Substitutions in a nanobody against AmmeMemoRadiSam system protein B

The target is AmmeMemoRadiSam system protein B from Thermococci: MVIASTDMMHYGYAYGYMPFRARGDDLLGRIREWDFRVIQKILEFDYKGMFDEIRKMDHTMCGPGGVATAIVFSRLSGAVEAEVLHYTTSFEVSRSTDAIVGYVSIVMRKA

The starting nanobody, numbered sequentially like the target, is: DVQLQASGGGSVQAGGSLRLSCVASQNISGLNYVGWYRQVPGSQRERVALIGPFSTDYAGSVEGRFTISRDNAKNSIYLQMNNLKPEDSAVYYCRAVNLRNYWGQGTQVTVSS

Structure prediction before any mutation:
Amino acid sequence: MVIASTDMMHYGYAYGYMPFRARGDDLLGRIREWDFRVIQKILEFDYKGMFDEIRKMDHTMCGPGGVATAIVFSRLSGAVEAEVLHYTTSFEVSRSTDAIVGYVSIVMRKA
Amino acid sequence: DVQLQASGGGSVQAGGSLRLSCVASQNISGLNYVGWYRQVPGSQRERVALIGPFSTDYAGSVEGRFTISRDNAKNSIYLQMNNLKPEDSAVYYCRAVNLRNYWGQGTQVTVSS
């Protein structure tokens, strides 16, 4: 069993990264969708596709090399399933839209 | 778990059209992505199209010819395939992404020249 956790999008004026604008109700949904563009490659164990999406999106994910290492190690260890254990944003605590960070934990395991 | 049932495959001549359907066992309105992939024997499964709540994404080889859509009331995902080419022949799979990947059984599409 391998667990990868990382910061995903760093959205807002404070980070200089606003690939879209949205009203408050839709903003968190758009941030989640943006992050899942990368996460869905991780769920396929596709670390090359993960890097391709990050590059295309100019995504702000922290430590993608560490996540790629986790993917490779898990596959060599016989992992066949990947699952998001938790996805959340800093908005759940700070309630600020000036700077929002996505967070994900993913487990990779044998069947 | 989400179960997915794909249908609508078949044989058609080049230039023709087909519409694939995929029915999910659960409400799809809360899913992060749904989409279609295809695979020819001996090759890796490749992305054809993905649709999320706010965006769509197509492989370059099908853009302008294929249209993905979803009907949340029917828990269904569709792929309208127009101007089909022999290179579009493959087994087509639907995929749903929530916290996990879920795959449907494939439906064969065969395009003859």

All structures and changes in binding here are computed, not measured.

Binder R100, in CDR3, forms a salt bridge with target E83 and lies near target R109. What affinity change is expected from R100→I?

Result: A large decrease. No reliable pose emerges, perhaps because isoleucine cannot pair with the acidic side chain.

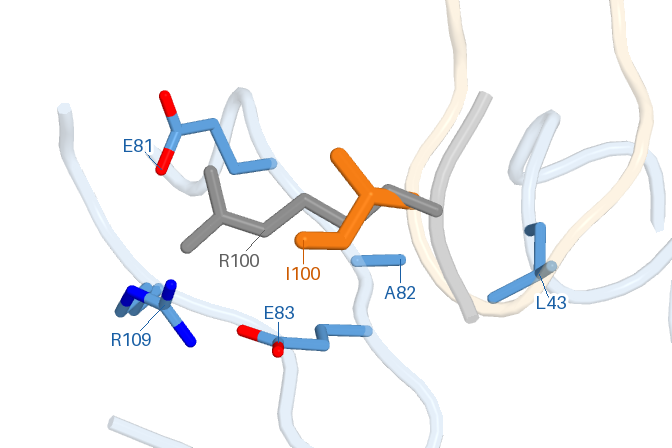
R100→I overlaid on the earlier pose near target E83 and R109, with the old side chain gray, the new one orange and target residues blue. Dashes in these pictures mark polar contacts in a single prediction; only those that persist from model to model count as bonds in the text.

Binder F54, in CDR2, rests against target D26, G29, R30 and E33. Would F54→Y give a firmer predicted hold?

Result: No, a far weaker one. The mutant cannot be placed with confidence, so contacts do not explain the cost of the added hydroxyl.

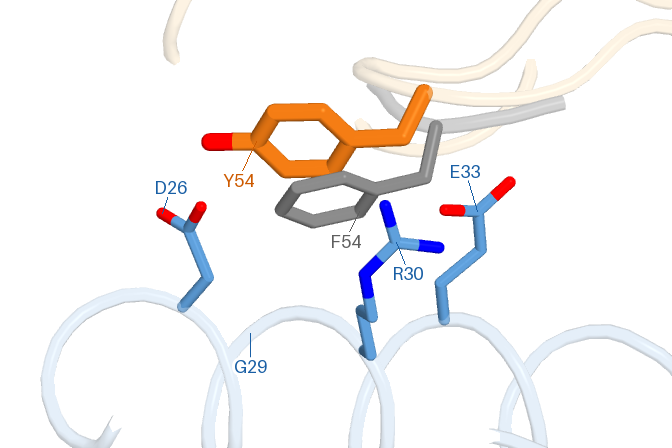
F54→Y overlaid on the earlier pose beside target D26, G29, R30 and E33.

Should F54→N, which removes the ring from that same helical patch, be expected to bind worse than the starting design?

Result: No, about the same, and it is not kept. Asparagine only grazes target E33, and binder N32 loses its contacts. Binder Y33 now reaches target Q40 and binder Y37 hydrogen-bonds to target E44, which may compensate.

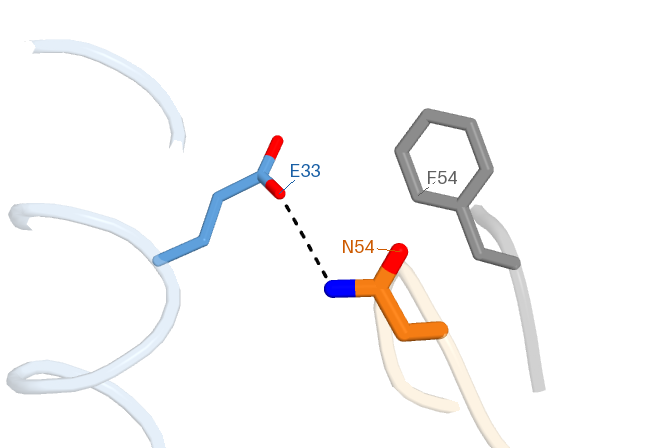
F54→N near target E33, with the old binder overlaid on the new pose.

Binder S55 hydrogen-bonds to target E33, binder D57 brushes target R37, and binder R100 pairs with target E83. Is combining S55→K, D57→P and R100→F an improvement or a liability?

Result: A severe predicted liability, with no dependable pose. Lost polar contacts or proline's backbone constraint could be responsible.

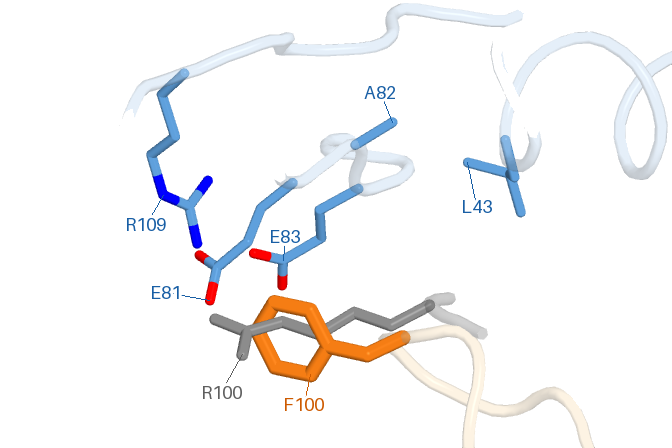
R100→F overlaid on the earlier pose near target E81, E83 and R109.

Binder N32 touches target R32 and F36, while binder L99 and R100 lie along target V84 and E83. Do N32→Q, L99→I and R100→Y together strengthen binding?

Result: No, predicted binding gets much weaker, and the pose is uncertain. Arginine's charge is gone again, though its share of the loss is unknown.

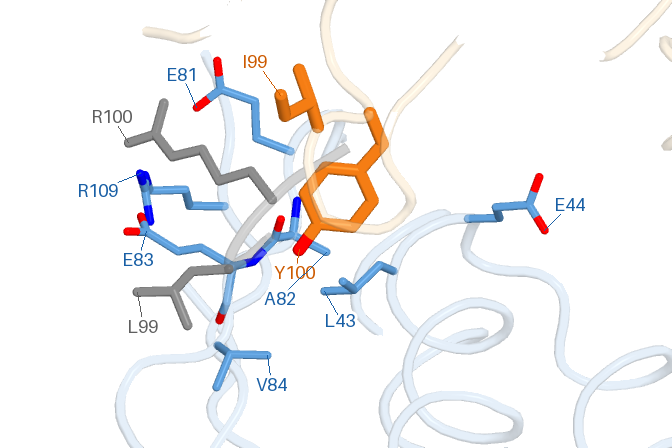
R100→Y and L99→I overlaid on the earlier pose near target E83 and V84.

Binder N32 hydrogen-bonds to target R32, binder P53 rests on target E33, and binder N98 skims target F36 and L43. Does combining N32→E, P53→W and N98→W help or hurt?

Result: It hurts predicted binding badly. No convincing pose is found, possibly because two tryptophans crowd the interface.

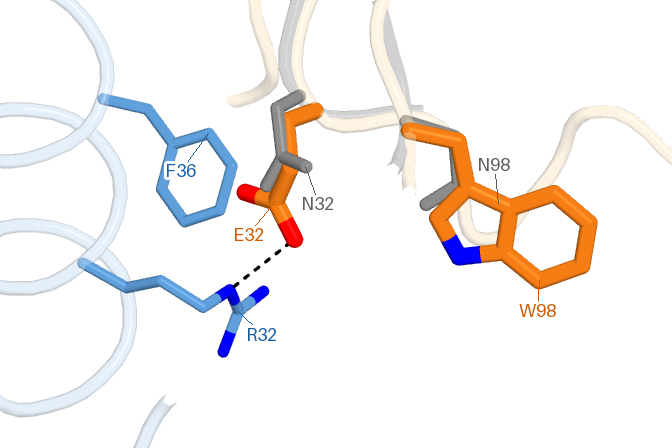
N32→E and N98→W beside target R32 and F36.

Binder Y33, in CDR1, lies against target E33, F36 and R37, along the helix that binder N32 and F54 also touch. How is affinity expected to change with N32→M, Y33→Q and F54→W?

Result: It decreases. Methionine contacts target R32, E33 and F36 without a hydrogen bond, glutamine hardly reaches the helix, and tryptophan misses target D26. Any of these losses could contribute.

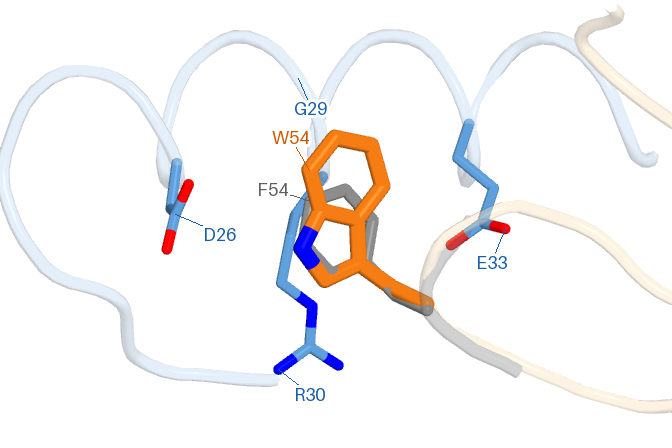
F54→W beside target D26, G29, R30 and E33.

Binder L99 sits against target V84, and their backbones share a hydrogen bond. With L99→N, would the modelled binder hold on more firmly?

Result: Yes, and this mutant becomes the best design so far. Both interactions persist, while binder V97 loses contact with target Q40. A backbone bond needs no hydrophobic side chain, but the contacts leave the gain unexplained.

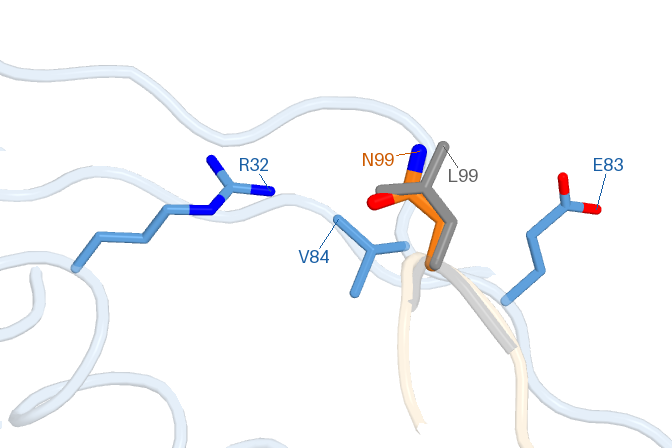
L99→N near target R32, E83 and V84.

Binder F54 still covers target D26, G29, R30 and E33. Should F54→V bind worse than the best design so far?

Result: Yes, it is predicted to be worse. Valine scarcely meets target E33, and binder N32 loses its contacts. Asparagine causes similar changes without a penalty, so ring loss alone seems an insufficient explanation.

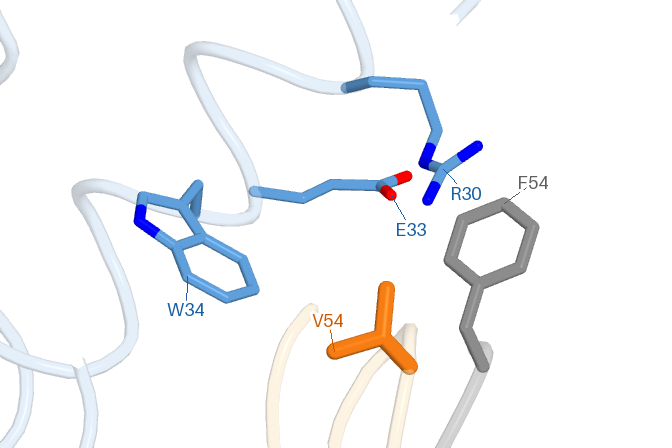
F54→V near target R30, E33 and W34, with the old binder overlaid on the new pose.

Binder N32 hydrogen-bonds to target R32, and binder Y33 to the backbone of target E33, a residue that binder G52 only brushes. Do N32→D, Y33→I and G52→F improve binding, or are they a liability?

Result: They improve predicted binding, and all are carried forward. Aspartate forms a salt bridge with target R32, isoleucine meets target Q40, and phenylalanine covers target E33 and R37. Charge pairing may help, and the new ring may replace tyrosine's packing, but the credit belongs to the set.

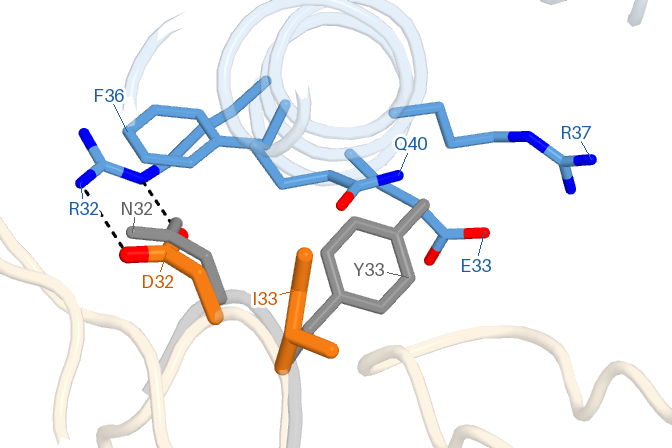
Y33→I and N32→D beside target R32, E33, F36, R37 and Q40.

In this new setting, binder F54 keeps its helical patch, including target D26. Does F54→Y strengthen binding here?

Result: No, predicted binding stays about the same, and phenylalanine remains. Tyrosine adds a hydrogen bond to target D26 without evident benefit. Its heavy cost in the starting design suggests that its effect depends on the surrounding sequence.

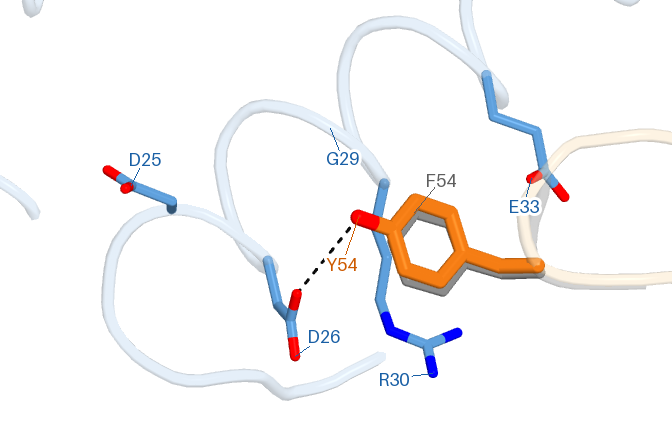
F54→Y near target D26, G29, R30 and E33.

Binder D32 pairs with target R32, binder S55 bonds to target E33, and binder R100 now bridges to target E81. Do D32→A, S55→K and R100→K help or hurt?

Result: They greatly hurt predicted binding. Binder K100 keeps the bridge, but alanine makes no lasting contact and binder K55 lies against target R37. A lost charge pair and new repulsion are plausible causes.

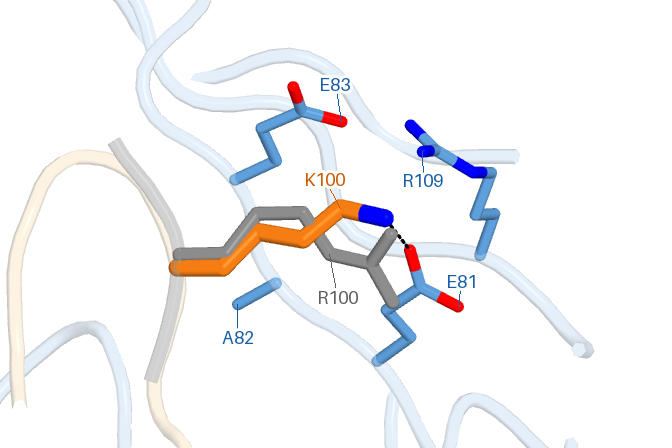
R100→K near target E81, E83 and R109.

Binder P53 and F54 both touch target E33, while binder R95 hydrogen-bonds to target Q40 and pairs with target E44. What affinity change is expected from P53→Q, F54→Y and R95→H?

Result: None to speak of, so they are not kept. Glutamine's backbone bonds to target E33 and tyrosine preserves the packing, while histidine nearly loses contact. A new salt bridge from binder D57 to target R37 may help offset that loss.

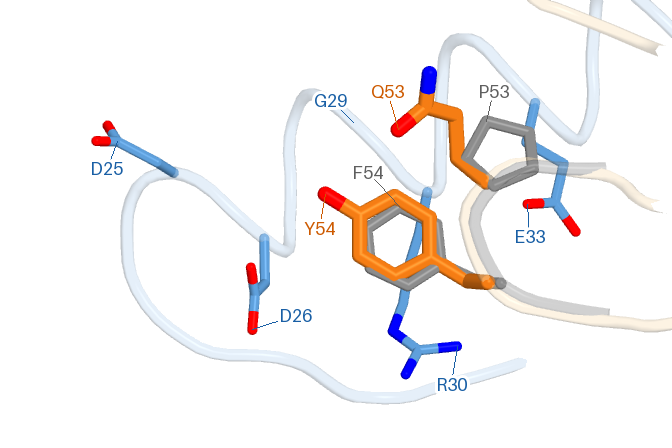
F54→Y and P53→Q beside target D26, G29, R30 and E33.

Would F54→L, replacing the ring over target D26, G29, R30 and E33 with a branched hydrophobic group, tighten the predicted hold?

Result: No, it loosens greatly. Leucine retains target R30 and E33 but misses D26 and G29. Hydrophobicity alone appears insufficient, though the neutral asparagine mutant shows that coverage cannot explain everything.

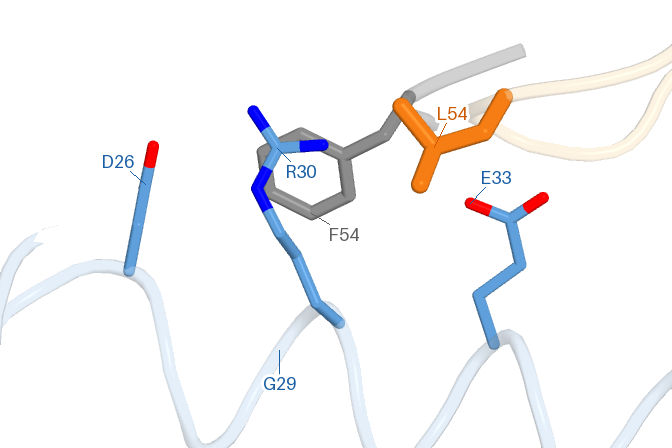
F54→L beside target D26, G29, R30 and E33.

Binder I33 touches target Q40, binder P53 touches target E33, and binder R100 engages target E81 and E83. Should a mutant with I33→L, P53→S and R100→G bind worse than the best design so far?

Result: Yes, far worse by prediction. Leucine meets target F36 and Q40, serine grazes target E33, and glycine bonds to the backbone of target V84. The pose shifts and binder R95 loses its hydrogen bonds to target Q40, perhaps because binder R100 helps anchor the loop.

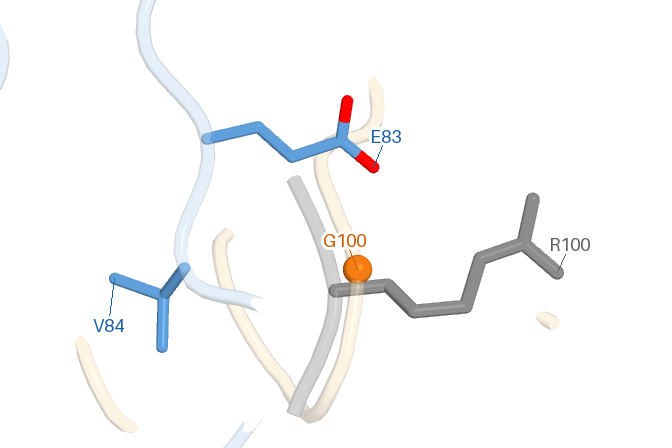
R100→G near target E83 and V84, with the old binder overlaid on the new pose.

Binder S55 hydrogen-bonds to target E33. Taken alone, is S55→K an improvement or a liability?

Result: A major predicted liability, with no trustworthy pose. Lysine removes the short hydroxyl side chain and probably brings positive charge close to target R37.

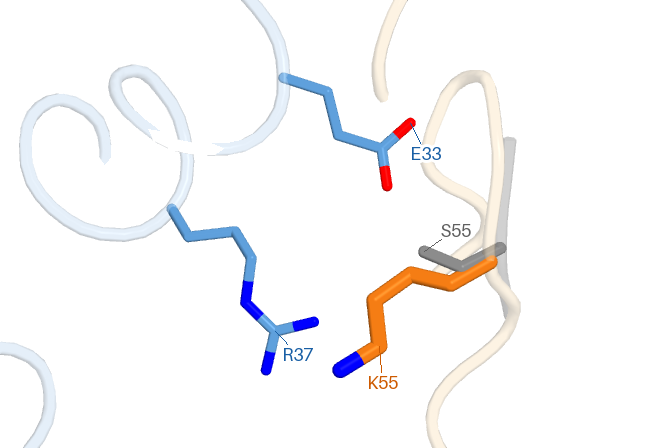
S55→K overlaid on the earlier pose near target E33 and R37.

Binder N101 makes only glancing contact with target L43 and E44. Does N101→I strengthen binding?

Result: Yes, predicted binding strengthens, and the substitution is kept. Isoleucine settles against both residues, although binder R95 loses some contact. The nonpolar side chain likely suits the target's leucine and the carbon stem of its glutamate.

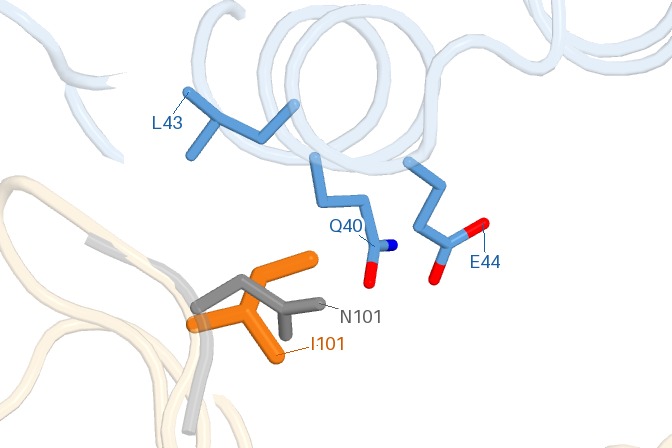
N101→I beside target Q40, L43 and E44.

With binder I101 in place, binder F54 still lies over target D26, G29, R30 and E33. Does F54→Y help or hurt?

Result: Neither, by prediction, so phenylalanine stays. The hydrogen bond to target D26 reappears, perhaps merely repaying the cost of taking both groups out of water.

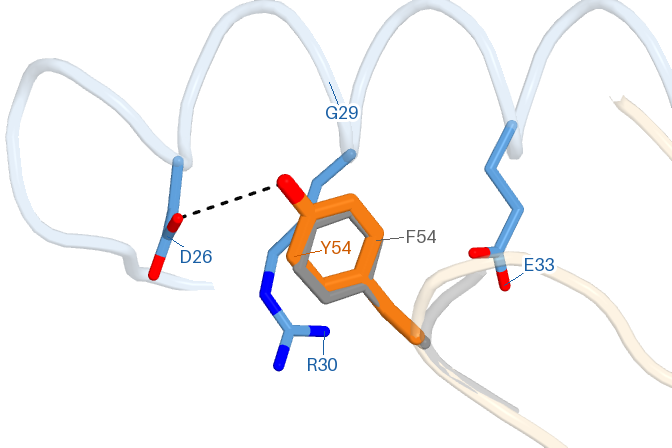
F54→Y beside target D26, G29, R30 and E33.

Binder S55 now hydrogen-bonds to both E33 and R37 of the target. What is the expected affinity change for S55→L?

Result: A large decrease. Only a backbone hydrogen bond to target E33 is present. Leucine has no hydroxyl and is probably a poor match for these charged neighbours.

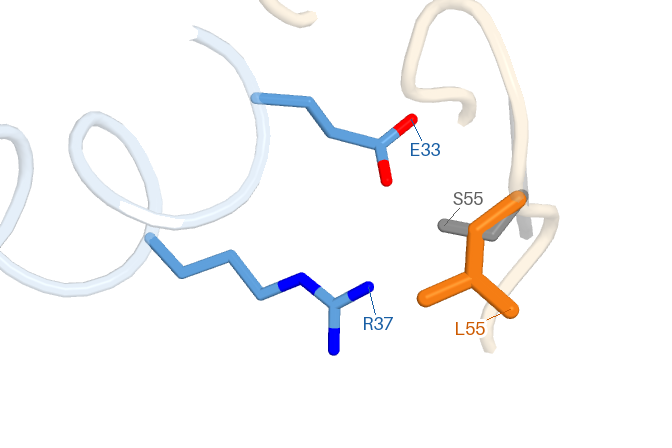
S55→L near target E33 and R37.

The best design overall carries N32→D, Y33→I, G52→F, L99→N and N101→I. It is predicted to bind far better than the start, with a confidently modelled interface: DVQLQASGGGSVQAGGSLRLSCVASQNISGLDIVGWYRQVPGSQRERVALIFPFSTDYAGSVEGRFTISRDNAKNSIYLQMNNLKPEDSAVYYCRAVNNRIYWGQGTQVTVSS

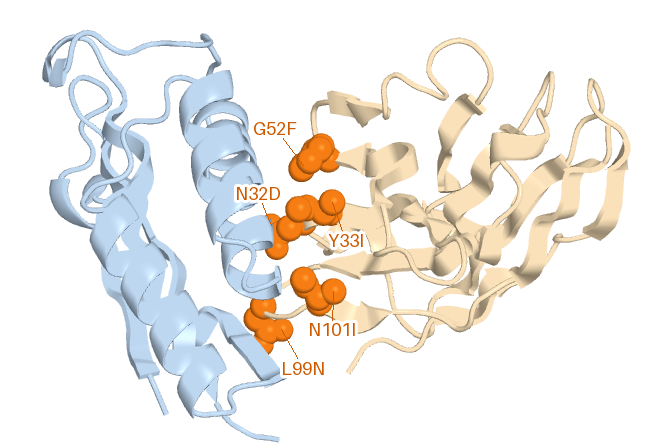
The final complex, with the target pale blue, the binder pale orange and side chains that differ from the start as orange spheres.

What does this target want from a binder? Along its helix, the predictions favor binder D32 pairing with target R32, binder I33 against target F36 and Q40, and binder F52 over target E33 and R37, a trio supported only as a set. They favor small, polar serine at binder position 55 and phenylalanine at 54, where tyrosine is tolerated only in the later designs and asparagine is neutral in the starting one.

In CDR3, the predictions favor asparagine at 99, backbone-bonded to target V84, and nonpolar isoleucine at 101 against target L43 and E44. They also favor arginine at 100 near target E81 and E83, whereas binder R95 appears replaceable in at least one combination. The binder substitutions they most clearly advise against are lysine or leucine at 55, valine or leucine at 54, and removal of the positive charge at 100.